The binder covers a surface made of one exposed β-strand and the proline-rich loops beside it. That surface belongs to the target, a DUF2703 domain-containing protein from the Bacteroidota/Chlorobiota group, and the sequence here may be just one domain of it. Every structure and binding effect below is predicted by computation, and none is measured in a laboratory.

Target sequence: MVRVEVQYFRGCPNSDEMIRQVKEAIKDLDGVEYNEVLIETEELARKYGFRGSPTLLINGKDFEGMPIPPLASLSCRVYIKGLPTIEQIREKISSILENK

Starting binder, an 83-residue minibinder: GEIIFIKLKEFNFEDESVGVLIIKHKNTFMIKIKNVTKKHIEKILKVIEKQFKKMGFSPEEIKEISKRLRKFLEELFESLEKR

Predicted complex (target, then binder):
Amino acid sequence: MVRVEVQYFRGCPNSDEMIRQVKEAIKDLDGVEYNEVLIETEELARKYGFRGSPTLLINGKDFEGMPIPPLASLSCRVYIKGLPTIEQIREKISSILENK
Amino acid sequence: GEIIFIKLKEFNFEDESVGVLIIKHKNTFMIKIKNVTKKHIEKILKVIEKQFKKMGFSPEEIKEISKRLRKFLEELFESLEKR
């Protein structure tokens, strides 16, 4: 079972795009649990170790490999080379499902 | 992939102090802005654009960063009842 989670702040356009890409990446995969977490307060940001909106976690690990920041807060996360693609997401999750 | 902390100094805009914190990891940035108000958005975006220019980012990259940060700040103000 692979846990896939998108953490986001309300109304962020990149959040909508990431959610769409993740859902497409996993739609034909068995053994995936998908969750969306709305981080709308500083308390929630601290609780979840928020890396900025949006963030993709797979089995609790950041897709880009960013560790939990020391000052988690409501924040914007910018992906300079674009969001992870559907294929990149699918490849990572499929690799985990194949037990490697 | 090590975290690189980039901290901008607090900035005074007449009657308010605004803090900016940038944390870089590989191709992503976490950007936090403290004490920003709606009236300061344009000034803050200009400060951040200058900082990214100093860091060697291209005009196209800076435009994209600024665009996304603006949208985040606009939604933050609406969410916090800045009516």
């Amino acid at each position: 079972m692979v846990r896939v989670e998108v953490q986001y702040f309300r109304g962020c356009p990149n959040s909508d795009e990431m959610i769409r890409q993740v859902k497409e990446a996993i739609k034909d995969l068995d053994g995936v649990e998908y969750n969306e977490v709305l981080i709308e307060t500083e308390e929630l940001a601290r609780k979840y170790g928020f890396r900025g909106s949006p963030t993709l976690l797979i089995n609790g690990k950041d897709f880009e490999g960013m560790p939990i920041p020391p000052l988690a807060s409501l924040s914007c996360r910018v992906y300079i080379k674009g969001l992870p693609t559907i294929e990149q997401i699918r490849e990572k999750i499929s690799s985990i499902l194949e037990n490697k | 992939g090590e975290i690189i902390f980039i901290k901008l100094k607090e900035f005074n805009f007449e009657d308010e102090s605004v803090g900016v914190l940038i944390i870089k990891h590989k191709n992503t940035f976490m950007i936090k802005i403290k004490n920003v108000t709606k009236k300061h958005i344009e000034k803050i975006l200009k400060v951040i654009e200058k900082q990214f220019k100093k860091m060697g980012f291209s005009p196209e990259e800076i435009k994209e960063i600024s665009k996304r940060l603006r949208k985040f700040l606009e939604e933050l103000f609406e969410s916090l009842e800045k009516r």

At the outset, the binder's third strand pairs with the target's strand through backbone hydrogen bonds, from binder N27, F29 and I31 to target I80, V78 and C76 respectively. Each mutant carries one swap in the binder and is compared with the reference, the best design so far.

## Mutant 1: K71->F

Problem: Binder K71, in the second helix, has no steady contact with the target. What does K71->F do?

Solution: Predicted affinity is about the same, so the reference stays. The new ring packs against target P13, and binder I23 picks up target M66, but these added contacts bring no clear benefit.

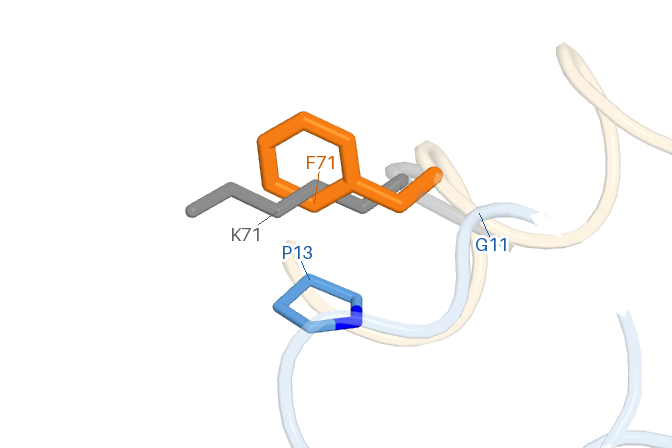
The K71->F swap near target G11 and P13, with the old side chain gray, the new one orange and the target's residues blue. In every panel, a dashed line is a polar contact in that particular model; the text follows the consensus of the predictions, so the two can differ.

## Mutant 2: F29->W

Problem: Binder F29, in the third strand, hydrogen-bonds through its backbone to target V78 and rests against target I80. How does F29->W fare?

Solution: The mutant is a poorer predicted binder and is set aside. Tryptophan keeps both interactions, but binder I3 loses touch with target P67. The larger ring may nudge the rest of the binder out of position.

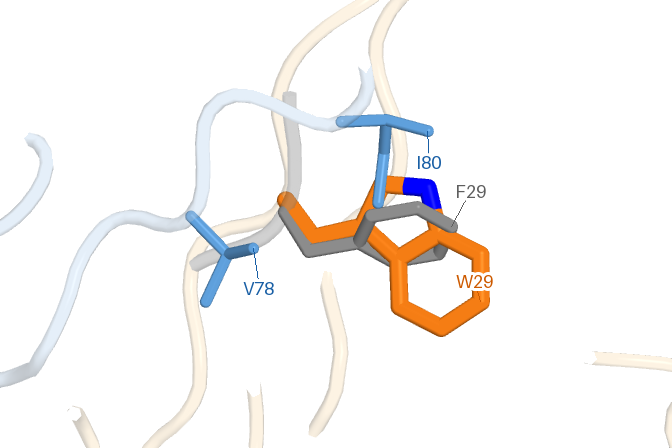
The F29->W swap beside target V78 and I80.

## Mutant 3: M30->L

Problem: Binder M30, also in the third strand, lies against target R51, P69 and S75. What follows from M30->L?

Solution: Predicted affinity decreases sharply, and the swap is dropped. The mutant has no reliably modelled placement on the target, so its contacts cannot be read. Leucine is also hydrophobic, but its shorter, branched shape may not fit where slender methionine does.

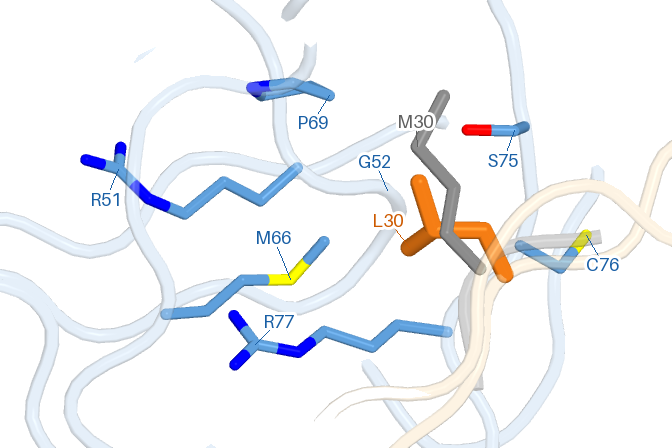
The M30->L swap with target R51, P69, S75 and their neighbours.

## Mutant 4: E61->R

Problem: Binder E61, in the second helix, makes no lasting target contact. What does the charge reversal E61->R do?

Solution: Predicted affinity hardly moves, and the reference stands. Arginine hydrogen-bonds to the backbone of target Y79 and I80, while binder N27 and I65 also gain contacts. Exposed hydrogen bonds must compete with water, which may be why they add so little.

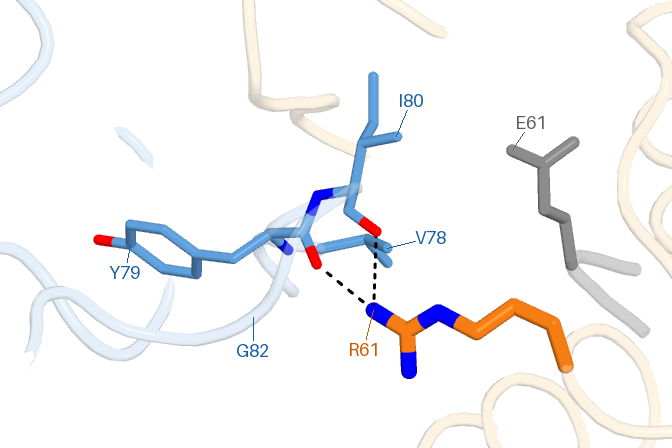
The E61->R swap near target V78, Y79, I80 and G82.

## Mutant 5: K26->E

Problem: Binder K26 sits in a loop and only grazes target E64. Does K26->E matter?

Solution: The mutant is an equivalent predicted binder and is not kept. Glutamate has the same faint contact with target E64, probably too loose for the sign of the charge to count.

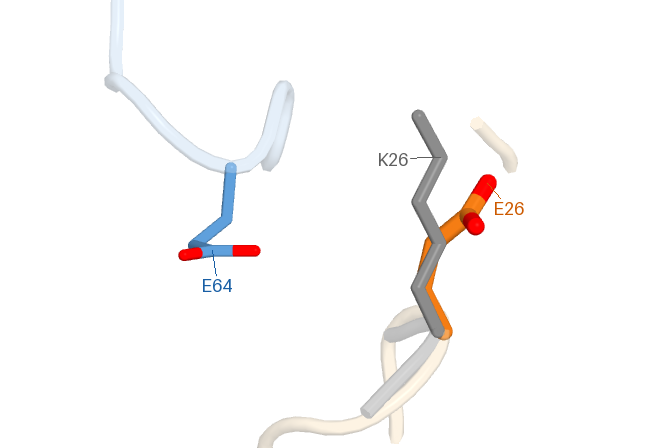
The K26->E swap next to target E64.

## Mutant 6: K7->R

Problem: Binder K7, in the first strand, has no consistent partner on the target. What is the effect of K7->R?

Solution: Predicted affinity increases, and this mutant becomes the reference. Arginine just brushes target L71, and elsewhere binder R68 now packs against target V78. The benefit may be indirect, since these small contact changes do not clearly explain it.

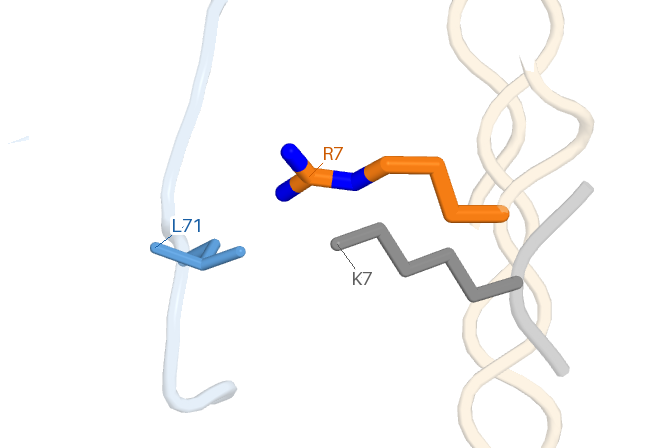
The K7->R swap near target L71.

## Mutant 7: T28->N

Problem: Binder T28, in the third strand, packs against target E64, R77 and Y79 and hydrogen-bonds to that arginine. How does T28->N compare?

Solution: This is a poorer predicted binder, so threonine stays. Asparagine hydrogen-bonds to target E64 and R77 but packs only against Y79. Binder M30 and I31 gain contacts, while others are lost, including binder H25 with target G65 and binder E64 with target I80. Threonine's branched shape, well suited to strands, may give the snugger fit.

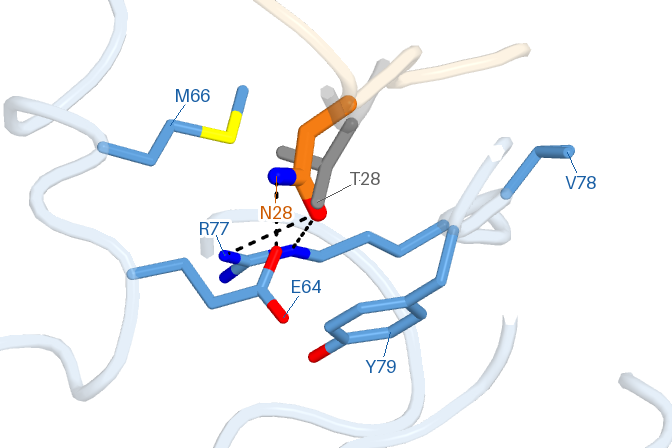
The T28->N swap among target E64, M66, R77, V78 and Y79.

## Mutant 8: F29->L

Problem: In the reference, binder F29 packs against target V78 and I80 and keeps its backbone bond to V78. What does F29->L do?

Solution: The mutant is a better predicted binder and takes over as the reference, carrying R7 with it. Leucine preserves those interactions, and binder M30 gains contact with target P69, A72 and S73. A smaller hydrophobic side chain probably lets the strand settle more comfortably, consistent with tryptophan's poorer showing.

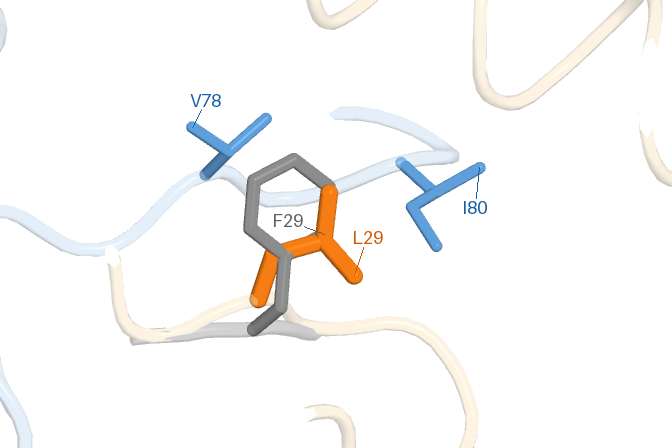
The F29->L swap beside target V78 and I80.

## Mutant 9: T28->N

Problem: Now next to L29, binder T28 still packs against target E64, R77 and Y79 and hydrogen-bonds to R77. What does T28->N do in this setting?

Solution: Predicted affinity is essentially unchanged, and the swap is not adopted. Asparagine again bonds to target E64 and R77, but its own packing disappears, as do some contacts of binder H25 and M30. The cost of this swap seems to depend on its surroundings, and the contacts do not show why.

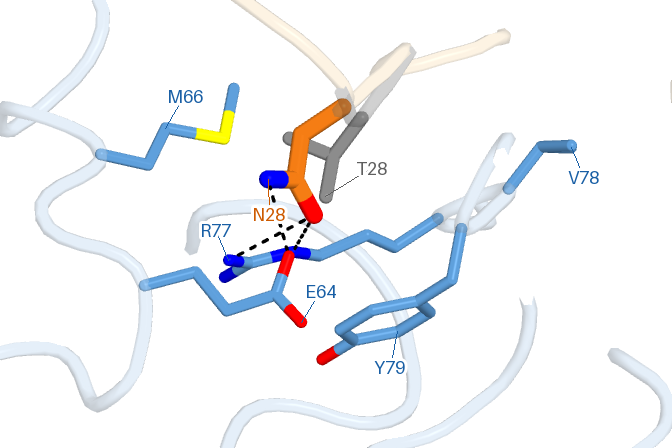
The T28->N swap with target E64, M66, R77, V78 and Y79.

## Mutant 10: L29->W

Problem: Binder L29 touches target V78 and I80, with a backbone hydrogen bond to V78. What comes of L29->W?

Solution: The result is a much poorer predicted binder, and leucine stays. Tryptophan holds the backbone bond and the I80 contact but no longer packs against V78. Binder T28 gains a bond to the target's backbone, yet binder I3 loses target P67 and binder M30 loses target A72 and S73. The order leucine, phenylalanine, tryptophan suggests that extra bulk here disturbs the wider interface.

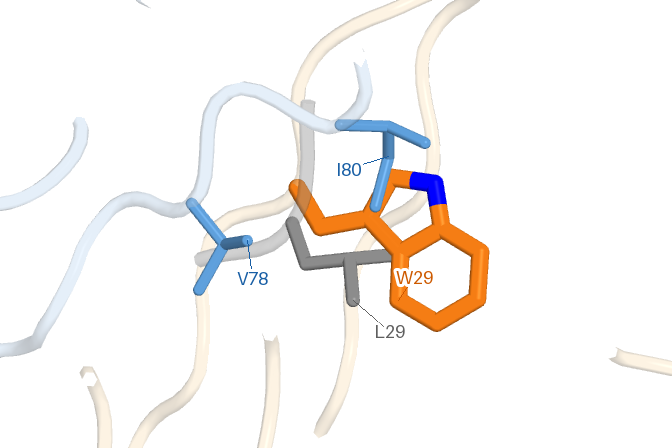
The L29->W swap beside target V78 and I80.

## Mutant 11: F72->V

Problem: Binder F72 reaches from the second helix to target P13, C76 and V78. How does F72->V fare?

Solution: Predicted affinity decreases, leaving the reference in place. Valine still meets target P13 and V78 but misses C76. Binder L76 picks up target G11, while binder M30 loses target A72 and S73. The ring likely fills a hydrophobic space that valine is too small to span.

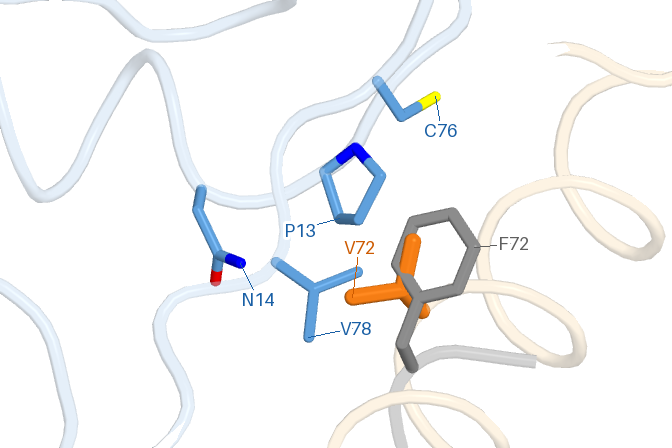
The F72->V swap near target P13, N14, C76 and V78.

## Mutant 12: H25->Y

Problem: Binder H25, in the second strand, lies along target G65, M66 and P67. What does H25->Y change?

Solution: Predicted affinity holds level, so histidine is retained. Tyrosine covers the same residues and adds a hydrogen bond to the backbone of target G65, while binder T28 loses its bond to target R77. Gain and loss may cancel.

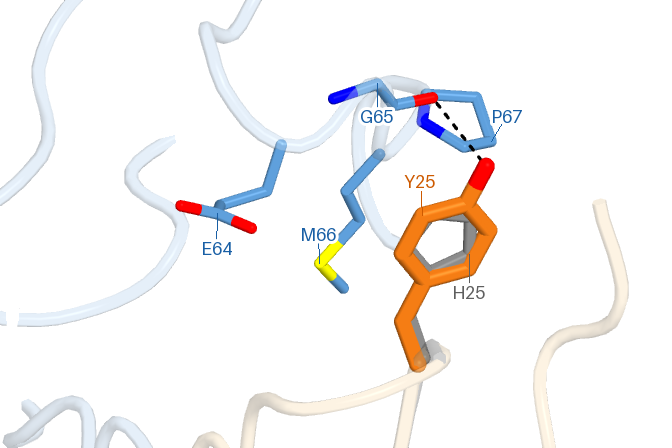
The H25->Y swap along target E64, G65, M66 and P67.

## Mutant 13: R83->Q

Problem: Binder R83, at the end of the chain, hydrogen-bonds to the backbone of target R10. What happens with R83->Q?

Solution: The mutant is a comparable predicted binder, and the reference is unchanged. Glutamine makes no steady target contact, so the bond from this probably mobile terminus appears dispensable.

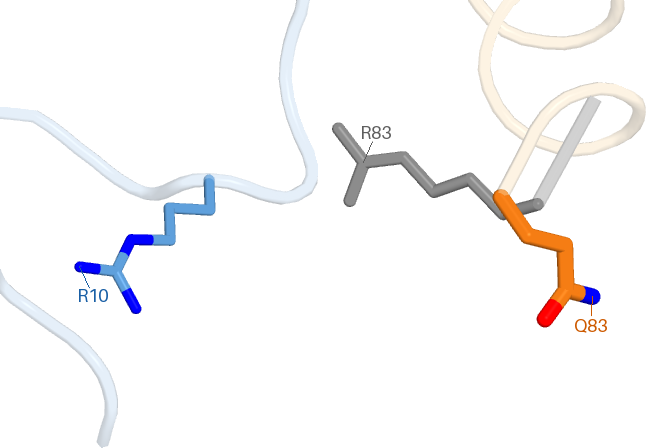
The R83->Q swap near target R10.

## Mutant 14: L69->Q

Problem: Binder L69, in the second helix, makes only a glancing contact with target V78. What is the effect of L69->Q?

Solution: Predicted affinity decreases steeply, and the swap is discarded. The modelled complex is too uncertain to interpret. So faint a contact cannot readily explain the loss, but leucine may support the binder's own hydrophobic core, where polar glutamine would be costly.

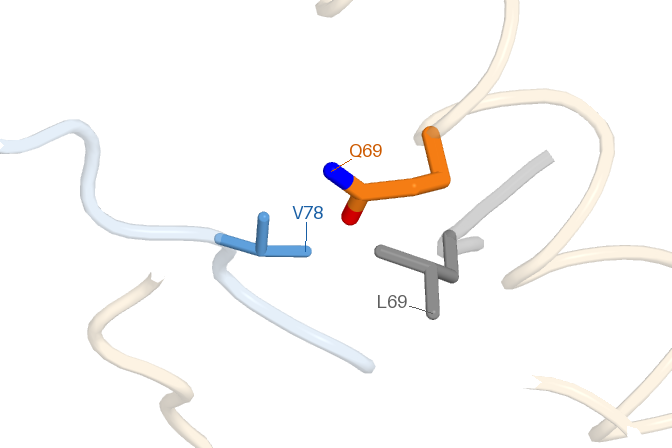
The L69->Q swap near target V78.

## Mutant 15: E64->R

Problem: Binder E64, in the second helix, packs against target I80 and forms a salt bridge with target K81. What does E64->R do?

Solution: There is little change in predicted affinity, and glutamate stays. The salt bridge gives way to a hydrogen bond with the backbone of target I80, and the binder shifts on the target. Binder M30, F57 and I65 find new contacts, which may offset those lost by binder I3 and M30.

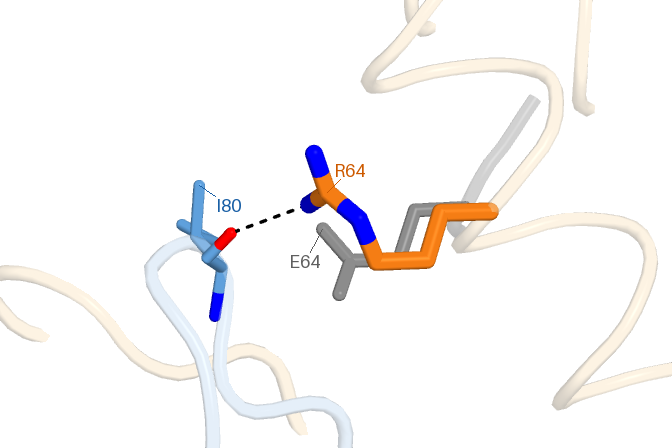
The binder's E64->R swap beside target I80, with the old binder laid onto the new pose.

## Mutant 16: M30->F

Problem: Binder M30 now contacts target R51, P69, A72, S73 and S75. How does M30->F compare?

Solution: This mutant is a far poorer predicted binder and is left behind. The ring keeps only target R51 and S75. Binder N27 gains a bond to the backbone of target K81, but binder E64 loses its salt bridge there. Taken with the leucine result, this suggests that the site needs methionine's flexible, unbranched chain.

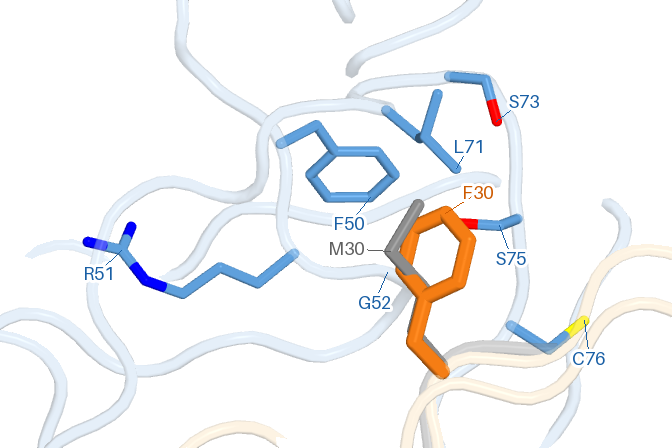
The M30->F swap with target R51, S73, S75 and their neighbours.

## Mutant 17: I3->F

Problem: Binder I3, in a loop at the start of the chain, packs against target P67. What follows from I3->F?

Solution: Predicted affinity increases, making this mutant the reference. Phenylalanine spreads across target M66, P67, P69 and P70, although binder H25 loses target G65. Aromatic rings pack well against prolines, and the broader nonpolar contact is the likely source of the gain.

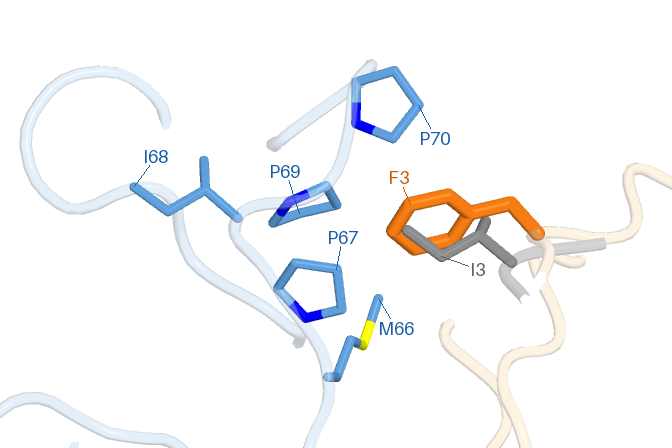
The I3->F swap against target M66, P67, I68, P69 and P70.

## What the target wants

The best design combines K7->R, F29->L and I3->F. It is a much better predicted binder than the starting design, and its interface is modelled with confidence.

Final binder: GEFIFIRLKEFNFEDESVGVLIIKHKNTLMIKIKNVTKKHIEKILKVIEKQFKKMGFSPEEIKEISKRLRKFLEELFESLEKR

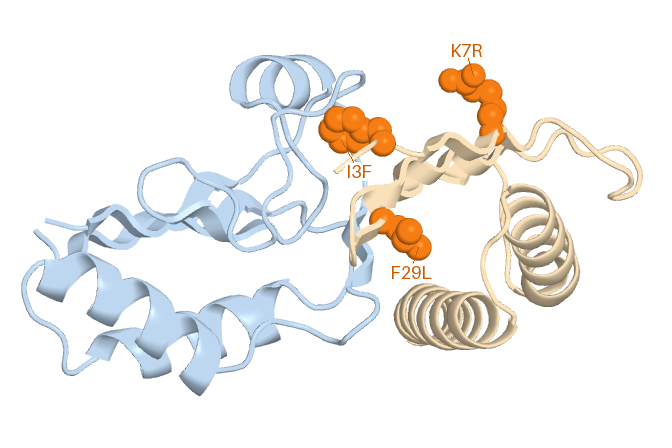
The whole final complex, with the target pale blue, the binder pale orange and the side chains that differ from the start as orange spheres.

The predictions favor a binder strand that pairs with the target's backbone at C76, V78 and I80. Along that strand, they favor a moderately sized hydrophobe, leucine, at binder position 29 and a flexible methionine at 30, reaching target R51, P69, A72 and S75. Threonine at binder position 28, against target E64, R77 and Y79, does at least as well as asparagine.

On either side of the strand, the models prefer aromatic cover: binder F3 over the target's loop from M66 to P70, and binder F72 against target P13, C76 and V78. They also favor arginine at binder position 7 and leucine over glutamine at 69, though both barely reach the target.

The predictions argue against tryptophan at binder position 29, leucine or phenylalanine at 30, shrinking 72 to valine and making 69 polar. The charge changes tried at binder positions 26, 61, 64 and 83 make little predicted difference, so well-fitted nonpolar side chains around the paired strands look more valuable than extra polar contacts at the rim.